# Shaping a nanobody against a Mannheimia gp18 domain protein

The target is a cyanophage baseplate Pam3 plug gp18 domain-containing protein from Mannheimia, possibly just one domain of it.

Target sequence: MDLYHIPLKAVANQRVHCQIEGQELEITLHTRLDNRLYISLKCNKQPIVYNRICQNLTPLIDVDYLPIKGVLFFRDSQGNQDPDYKELGKRYRLYWGG

Starting nanobody: EVQLVESGGGVVQPGGSLRLSCAASGSITNPDIMAWYRQAPGKQRELVALIFFNGFTRSADSVKGRFTISRVNAKDTVYLQMNSLRPEDTALYYCYMRVLRGDPSPEYWGQGTLVTVSS

The two are predicted to dock like this:
Amino acid sequence: MDLYHIPLKAVANQRVHCQIEGQELEITLHTRLDNRLYISLKCNKQPIVYNRICQNLTPLIDVDYLPIKGVLFFRDSQGNQDPDYKELGKRYRLYWGG
Amino acid sequence: EVQLVESGGGVVQPGGSLRLSCAASGSITNPDIMAWYRQAPGKQRELVALIFFNGFTRSADSVKGRFTISRVNAKDTVYLQMNSLRPEDTALYYCYMRVLRGDPSPEYWGQGTLVTVSS
């Protein structure tokens, strides 16, 4: 499995643009009042995920019918905690697997 | 070197069932991802199913509802239950495991077990 580590900044809100194998991916991350991290995604300008809570080792693209070659997920590199904004990009790493 | 060893392949009639299993020959210590890949004659290797350490799974559309991946974390063992087998499922099936703790993240491949579905 080829994994791409998507670089993130340790901030409460951000929008990241990247390309993976010719697909334009727009990632919007924001921290809400529950102090939890949420994600919205566009792939080639098409919205595919809206305001999903981020959980450790939990696929973020929930189109139920996603071809198996694309998995987006967070991994806590030091334990099994859900990501929060304070350690994004270091402890809490976002991967795309294709 | 750690190697993954698959078992459970064989010849089966269409509509039949097989269960594949895979275990490490040494210690890998809690792989984050375990998966099954397959390669049919003349085709590219493709992902069949994956399972995360916490039990979340994904399957290829072609096997959804027929194949079920599972794992036993205490044994670093992954299984593929294959039901309603079709001739199109004929392939060499490979076990895969990946650790995402650390940098770089080590990955491991099995040598494959042959599944033949023939009428």

The site combines hydrophobic strand residues (L3, V71, F73 and Y95) with the charged R75, the N-terminal M1 and a loop stretch from N56 to D64. Numbering is sequential along each chain and follows no antibody scheme. Every structure and binding effect described here was computed, not measured. Each mutant was built on the best design so far, called the parent, and compared with it.

1. The first mutant was F56L+Y96F+R98K+R101T. In the parent, F56 lay against the target's T58 and P59, Y96 and R98 hydrogen-bonded to its M1 backbone, and R101 sat near the like-charged target R75. Predicted affinity decreased. T101 met target S77, but the bonds to M1 disappeared and L56 touched only T58. Those losses may have outweighed any relief from charge repulsion.

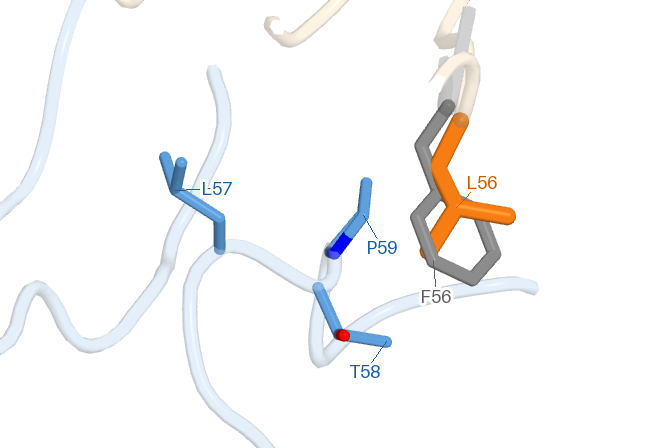
F56L beside target L57, T58 and P59, with the old side chain gray, the new one orange and target residues blue. These views use one predicted model apiece and draw its polar contacts as dashes; the discussion ignores those that don't recur across predictions.

2. In I33L+L100F+R101P+E107K, the replaced I33 had rested on target M1, and L100 on target L3, F73 and R75. R101 was also near R75, while E107 grazed M1. This mutant ranked far lower. It could not be placed reliably on the target, so contacts cannot explain the result.

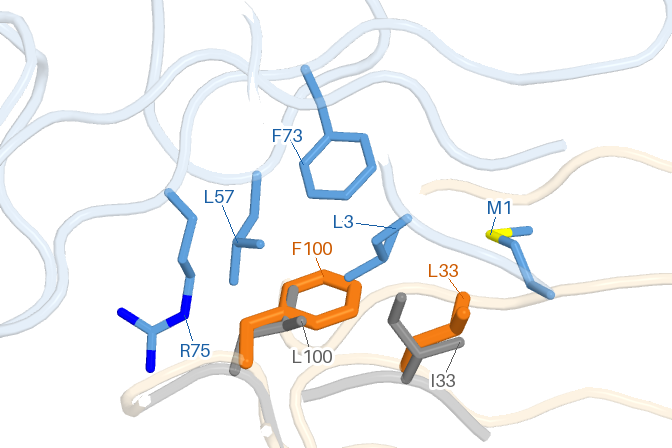
L100F and I33L with target M1, L3, L57, F73 and R75.

3. L50I+F52I+R58F+R101H changed R101 again, along with several CDR2 residues. L50 had touched target V71, F52 had covered target L57, P59 and F73, and R58 had bonded to the target's I61 backbone. The mutant was expected to be a much weaker binder, and no dependable pose emerged. Losing the broad ring of F52 is one possible cause.

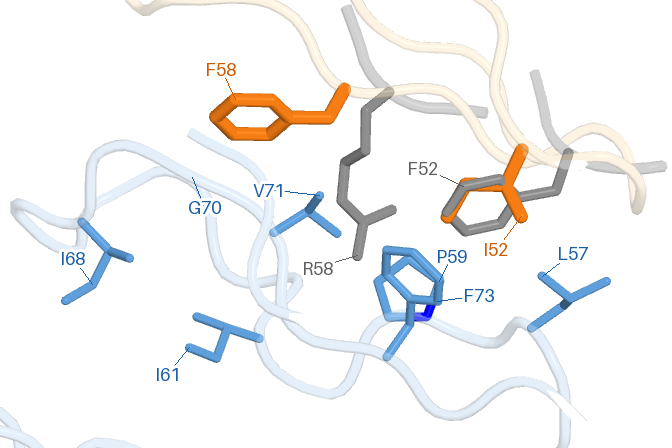
F52I and R58F near target L57, P59, I61, V71 and F73.

4. F52N+N54F+F56P+S59P stayed within CDR2. The rings of F52 and F56 both lay on target P59, N54 bonded to the target's L57 backbone, and S59 had no lasting contact. Predicted affinity fell sharply, and the binding position was uncertain. Removing both rings while adding prolines, which restrict the backbone, may have disrupted this loop.

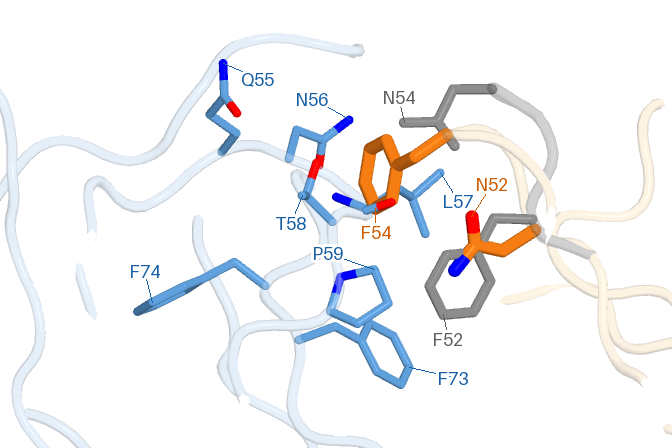
N54F and F52N, overlaid on the parent's pose, near target N56, L57, P59 and F73.

5. F53K+G102L altered the fringe of the interface, where F53 brushed target L57 and G102 brushed target R93. It outperformed the parent in silico, and both edits were carried forward. In a shifted pose, the binder's L100 and L102 made backbone hydrogen bonds to target R75, while K53 had no steady partner. These bonds, with some new packing, perhaps made up for losing binder D32's salt bridge to R75 and binder N54's bond to L57.

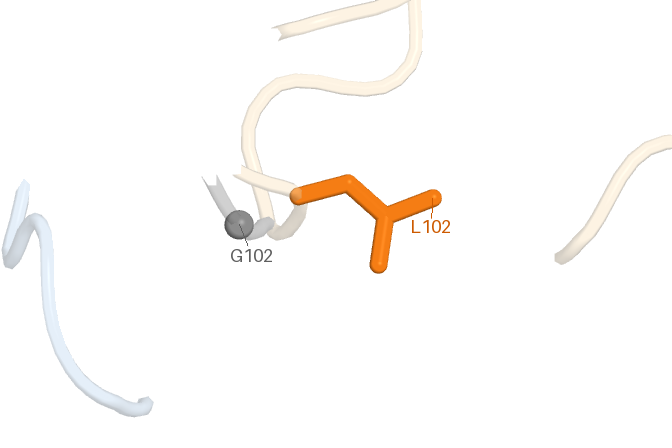
G102L, with the old binder overlaid on the new pose and no target residue close enough to draw.

6. Next came D32E+N54F. The parent's D32 now leaned on target L57, and its N54 skimmed target T58 and P59. Predicted affinity was essentially unchanged, so the parent stayed. E32 kept the contact with L57, and F54 found no stable partner, suggesting that the extra bulk added little in this pose.

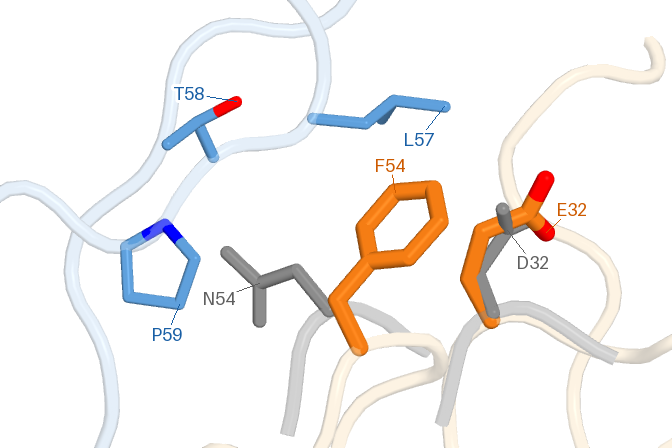
D32E and N54F beside target L57, T58 and P59.

7. L50V+R101K shortened the leucine resting on target V71 and exchanged an arginine that only grazed target L57. The mutant ranked lower. V50 scarcely reached V71, and K101 made no lasting contact. Valine may be too short to fill this spot, although the edits were not tested separately.

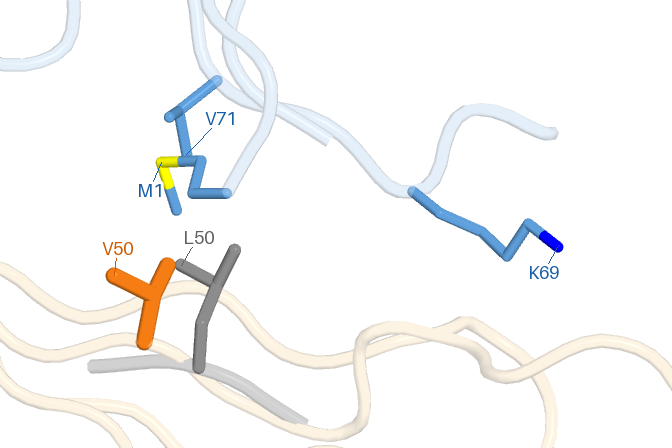
L50V with target M1, K69 and V71.

8. In L100K+R101G, the outgoing L100 had nestled against target L57, F73 and R75, whereas R101 had only light contact with L57. The pair was expected to reduce affinity greatly, and it gave no trustworthy pose. A plausible reason is that lysine brought a charge onto a largely hydrophobic patch, where shedding water would be costly.

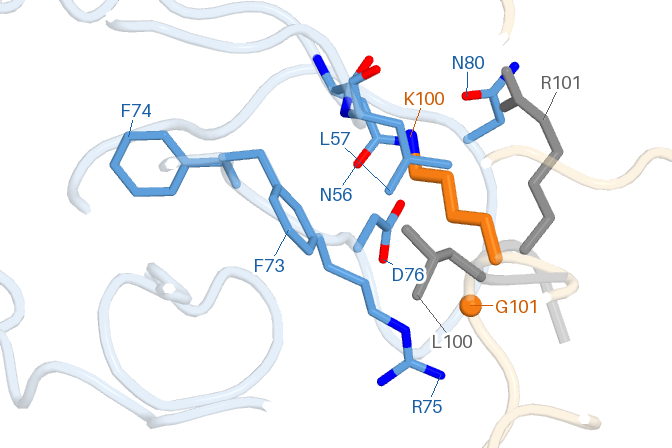
L100K and R101G, overlaid on the parent's pose, near target L57, F73 and R75.

9. R58H+R98Y replaced two arginines. R58 had bonded to the target backbone at I61, V63 and G70, while R98 bonded to target M1 and touched target L3. The mutant underperformed badly in silico. The pose shifted, with H58 bonding to the target's K69 backbone and touching its V71, and Y98 keeping only L3. The rigid rings may have fitted these positions less well than flexible side chains.

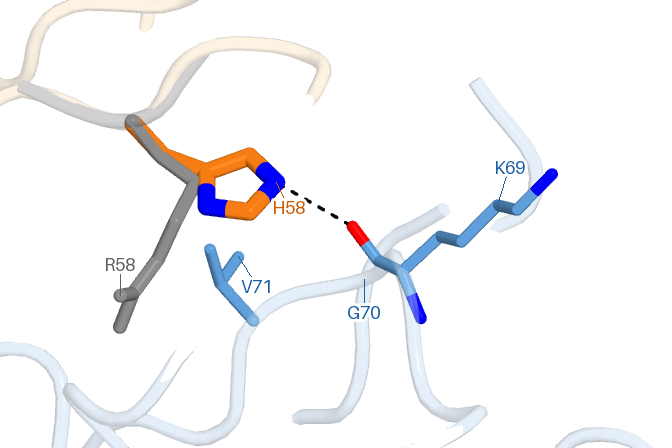
R58H near target K69, G70 and V71, with the old binder overlaid on the new pose.

10. R58K+R98L+R101G+E107Q changed the same backbone-bonding arginines, the peripheral R101, and E107, which bonded to the target's M1 backbone. Predicted affinity increased, and this became the parent. K58 lay against target P59 and V71, L98 covered target L3, Q107 kept the M1 bond, and G101 skimmed target R75. The pose moved, restoring binder D32's salt bridge to R75 and bringing binder I33 onto target F73. Mutant 9 had gained those D32 and I33 contacts too, so they cannot be the whole explanation. A better fit at 58 and 98, or less positive charge near R75, may have helped.

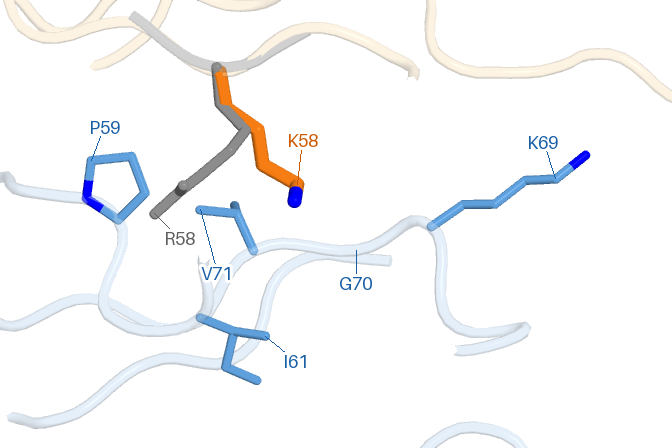
R58K near target P59, I61 and V71, with the old binder overlaid on the new pose.

11. F52L+N54D+F56A+T57I returned to CDR2. F52 spanned target L57, T58, P59, V71 and F73, and N54 bonded to the target backbone at N56 and L57. F56 touched target T58, and T57 grazed target P59. This mutant ranked far below the parent and lacked a reliable pose. Smaller side chains may have left the surface poorly covered, and aspartate cannot donate hydrogen bonds as asparagine does.

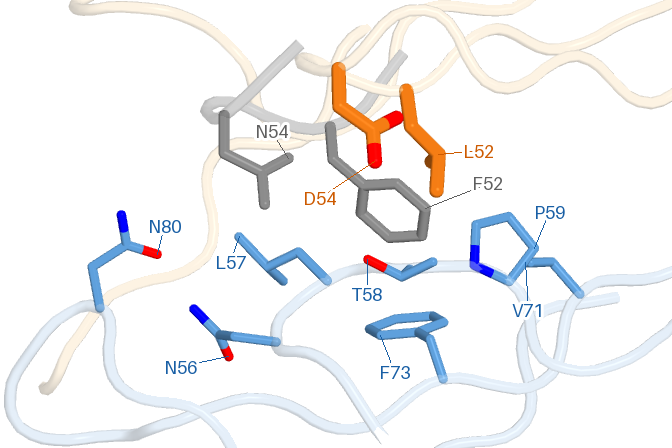
F52L and N54D with target N56, L57, P59, V71 and F73.

12. F56N+P106L replaced the ring lying on target T58 and a CDR3 proline with no steady contact. The result was expected to be a much stronger binder, and both edits were kept. The binder's new N56 hydrogen-bonded to target T58 and the target's L57 backbone, while L106 stayed unengaged. Binder K64 also traded a salt bridge with target D64 for a bond to the target's D62 backbone. A small amide probably suits this polar loop edge, though an indirect effect of P106L remains possible.

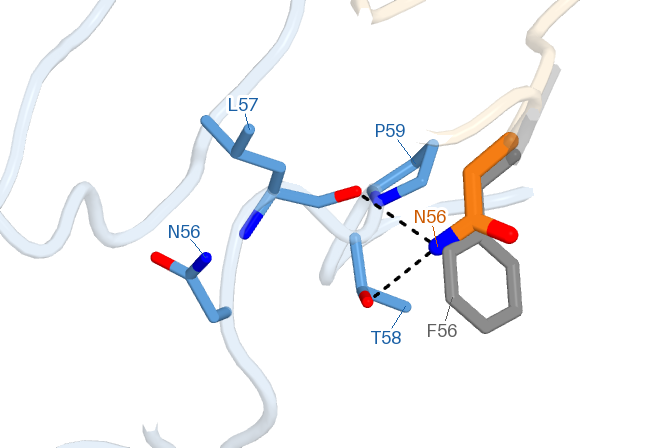
F56N beside target N56, L57, T58 and P59.

13. L50K+T57I changed the leucine on target V71 and the threonine at the edge of target P59. Predicted affinity decreased steeply. The nanobody adopted a different pose, with K50 bonding to the backbone of the target's terminal G98. Together with mutant 7, this suggests that V71 favors a hydrophobic partner with leucine's reach.

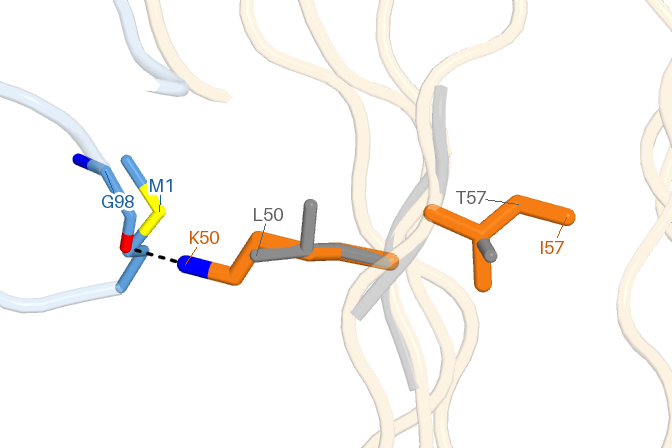
L50K and T57I with target M1 and G98, the old binder overlaid on the new pose.

14. N56F+K58R restored two starting residues. The parent's N56 bonded to target L57 and T58, while its K58 touched target P59 and V71 and bonded to the target's I61 backbone. The mutant underperformed in silico by a wide margin. F56 rested on T58 and P59 without hydrogen bonds, and R58 left V71 and bonded to the target's G70 backbone. The loss of polar contacts at 56 likely contributed.

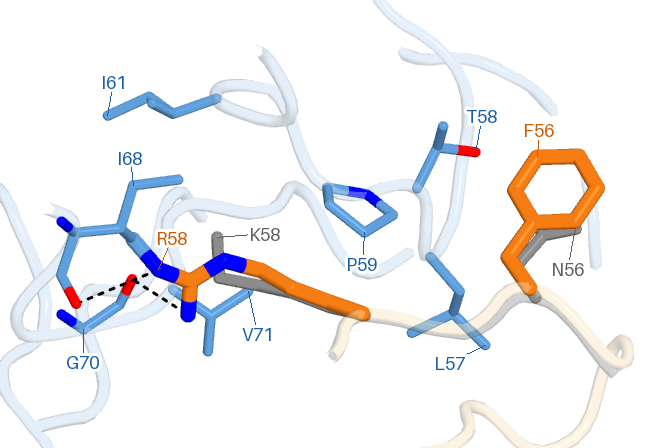
K58R and N56F near target L57, T58, P59, I61, G70 and V71.

15. N56F+G101P replaced the same hydrogen-bonding asparagine, along with the glycine that grazed target R75. These edits were expected to reduce affinity substantially. F56 only leaned on target T58, and P101 brushed target R75 and Y95. Proline may have strained CDR3, but the edit shared with mutant 14 again suggests that asparagine matters at 56.

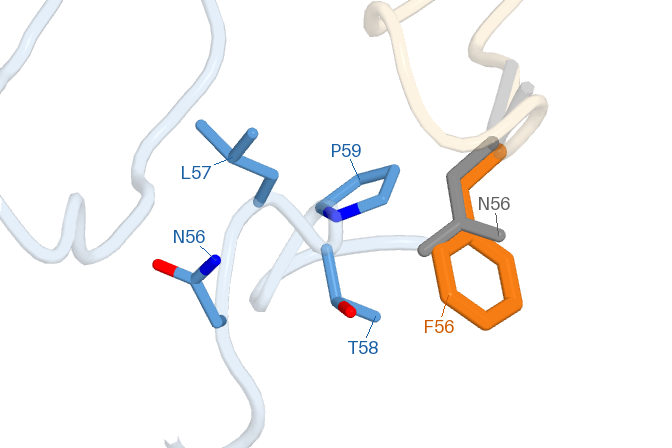
N56F beside target N56, L57, T58 and P59.

16. I33Y+F52P+N54S+L100V reached across all three CDRs. I33, F52 and L100 converged on target F73, with L100 also touching target L3, R75 and Y95, while N54 bonded to the target's loop backbone. The mutant ranked far lower, with no convincing placement. Reshaping so much of the hydrophobic center may have spoiled the fit, but no single edit can be blamed.

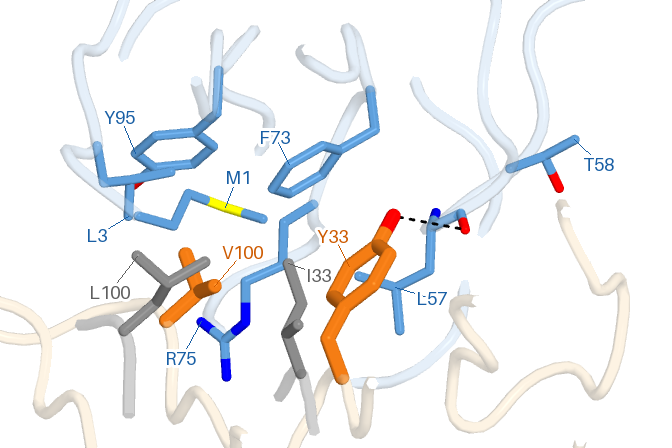
L100V and I33Y with target M1, L3, F73, R75 and Y95.

The best design was mutant 12, which ranked far higher than the start and carried F53K+F56N+R58K+R98L+R101G+G102L+P106L+E107Q.

Final sequence: EVQLVESGGGVVQPGGSLRLSCAASGSITNPDIMAWYRQAPGKQRELVALIFKNGNTKSADSVKGRFTISRVNAKDTVYLQMNSLRPEDTALYYCYMLVLGLDPSLQYWGQGTLVTVSS

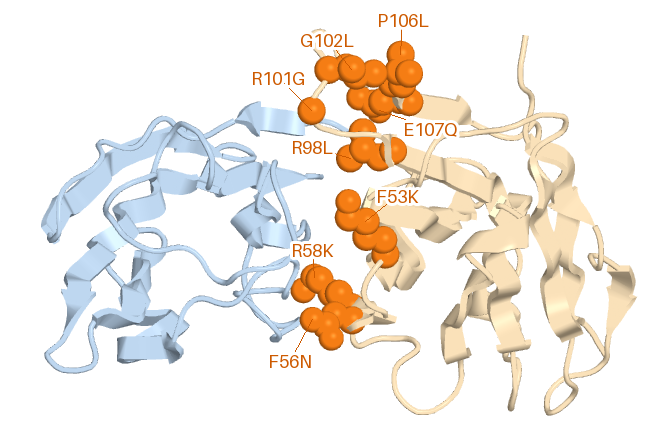
The final complex, with the target pale blue, the binder pale orange and side chains that differ from the start as orange spheres.

For this target, the predictions favor a hydrophobic center with a polar rim. In the confidently modelled final interface, the binder's aromatic F52 spanned target L57, P59, V71 and F73. Aliphatic side chains surrounded it: L50 on target V71, I33 on target M1 and F73, L98 on target L3, and L100 across target L3, F73 and Y95.

At the rim, they favor asparagines at binder positions 54 and 56 to hydrogen-bond with the target loop, and lysine at 58 to lie along target P59 and V71. The binder's acidic D32 paired with target R75, and its polar Q107 held the target's M1 backbone.

The predictions argue against shortening or charging binder positions 50 and 100, removing the ring at 52, placing rings at 58 or 98, and returning phenylalanine to 56. Since every mutant combined edits, these preferences for individual positions remain inferences.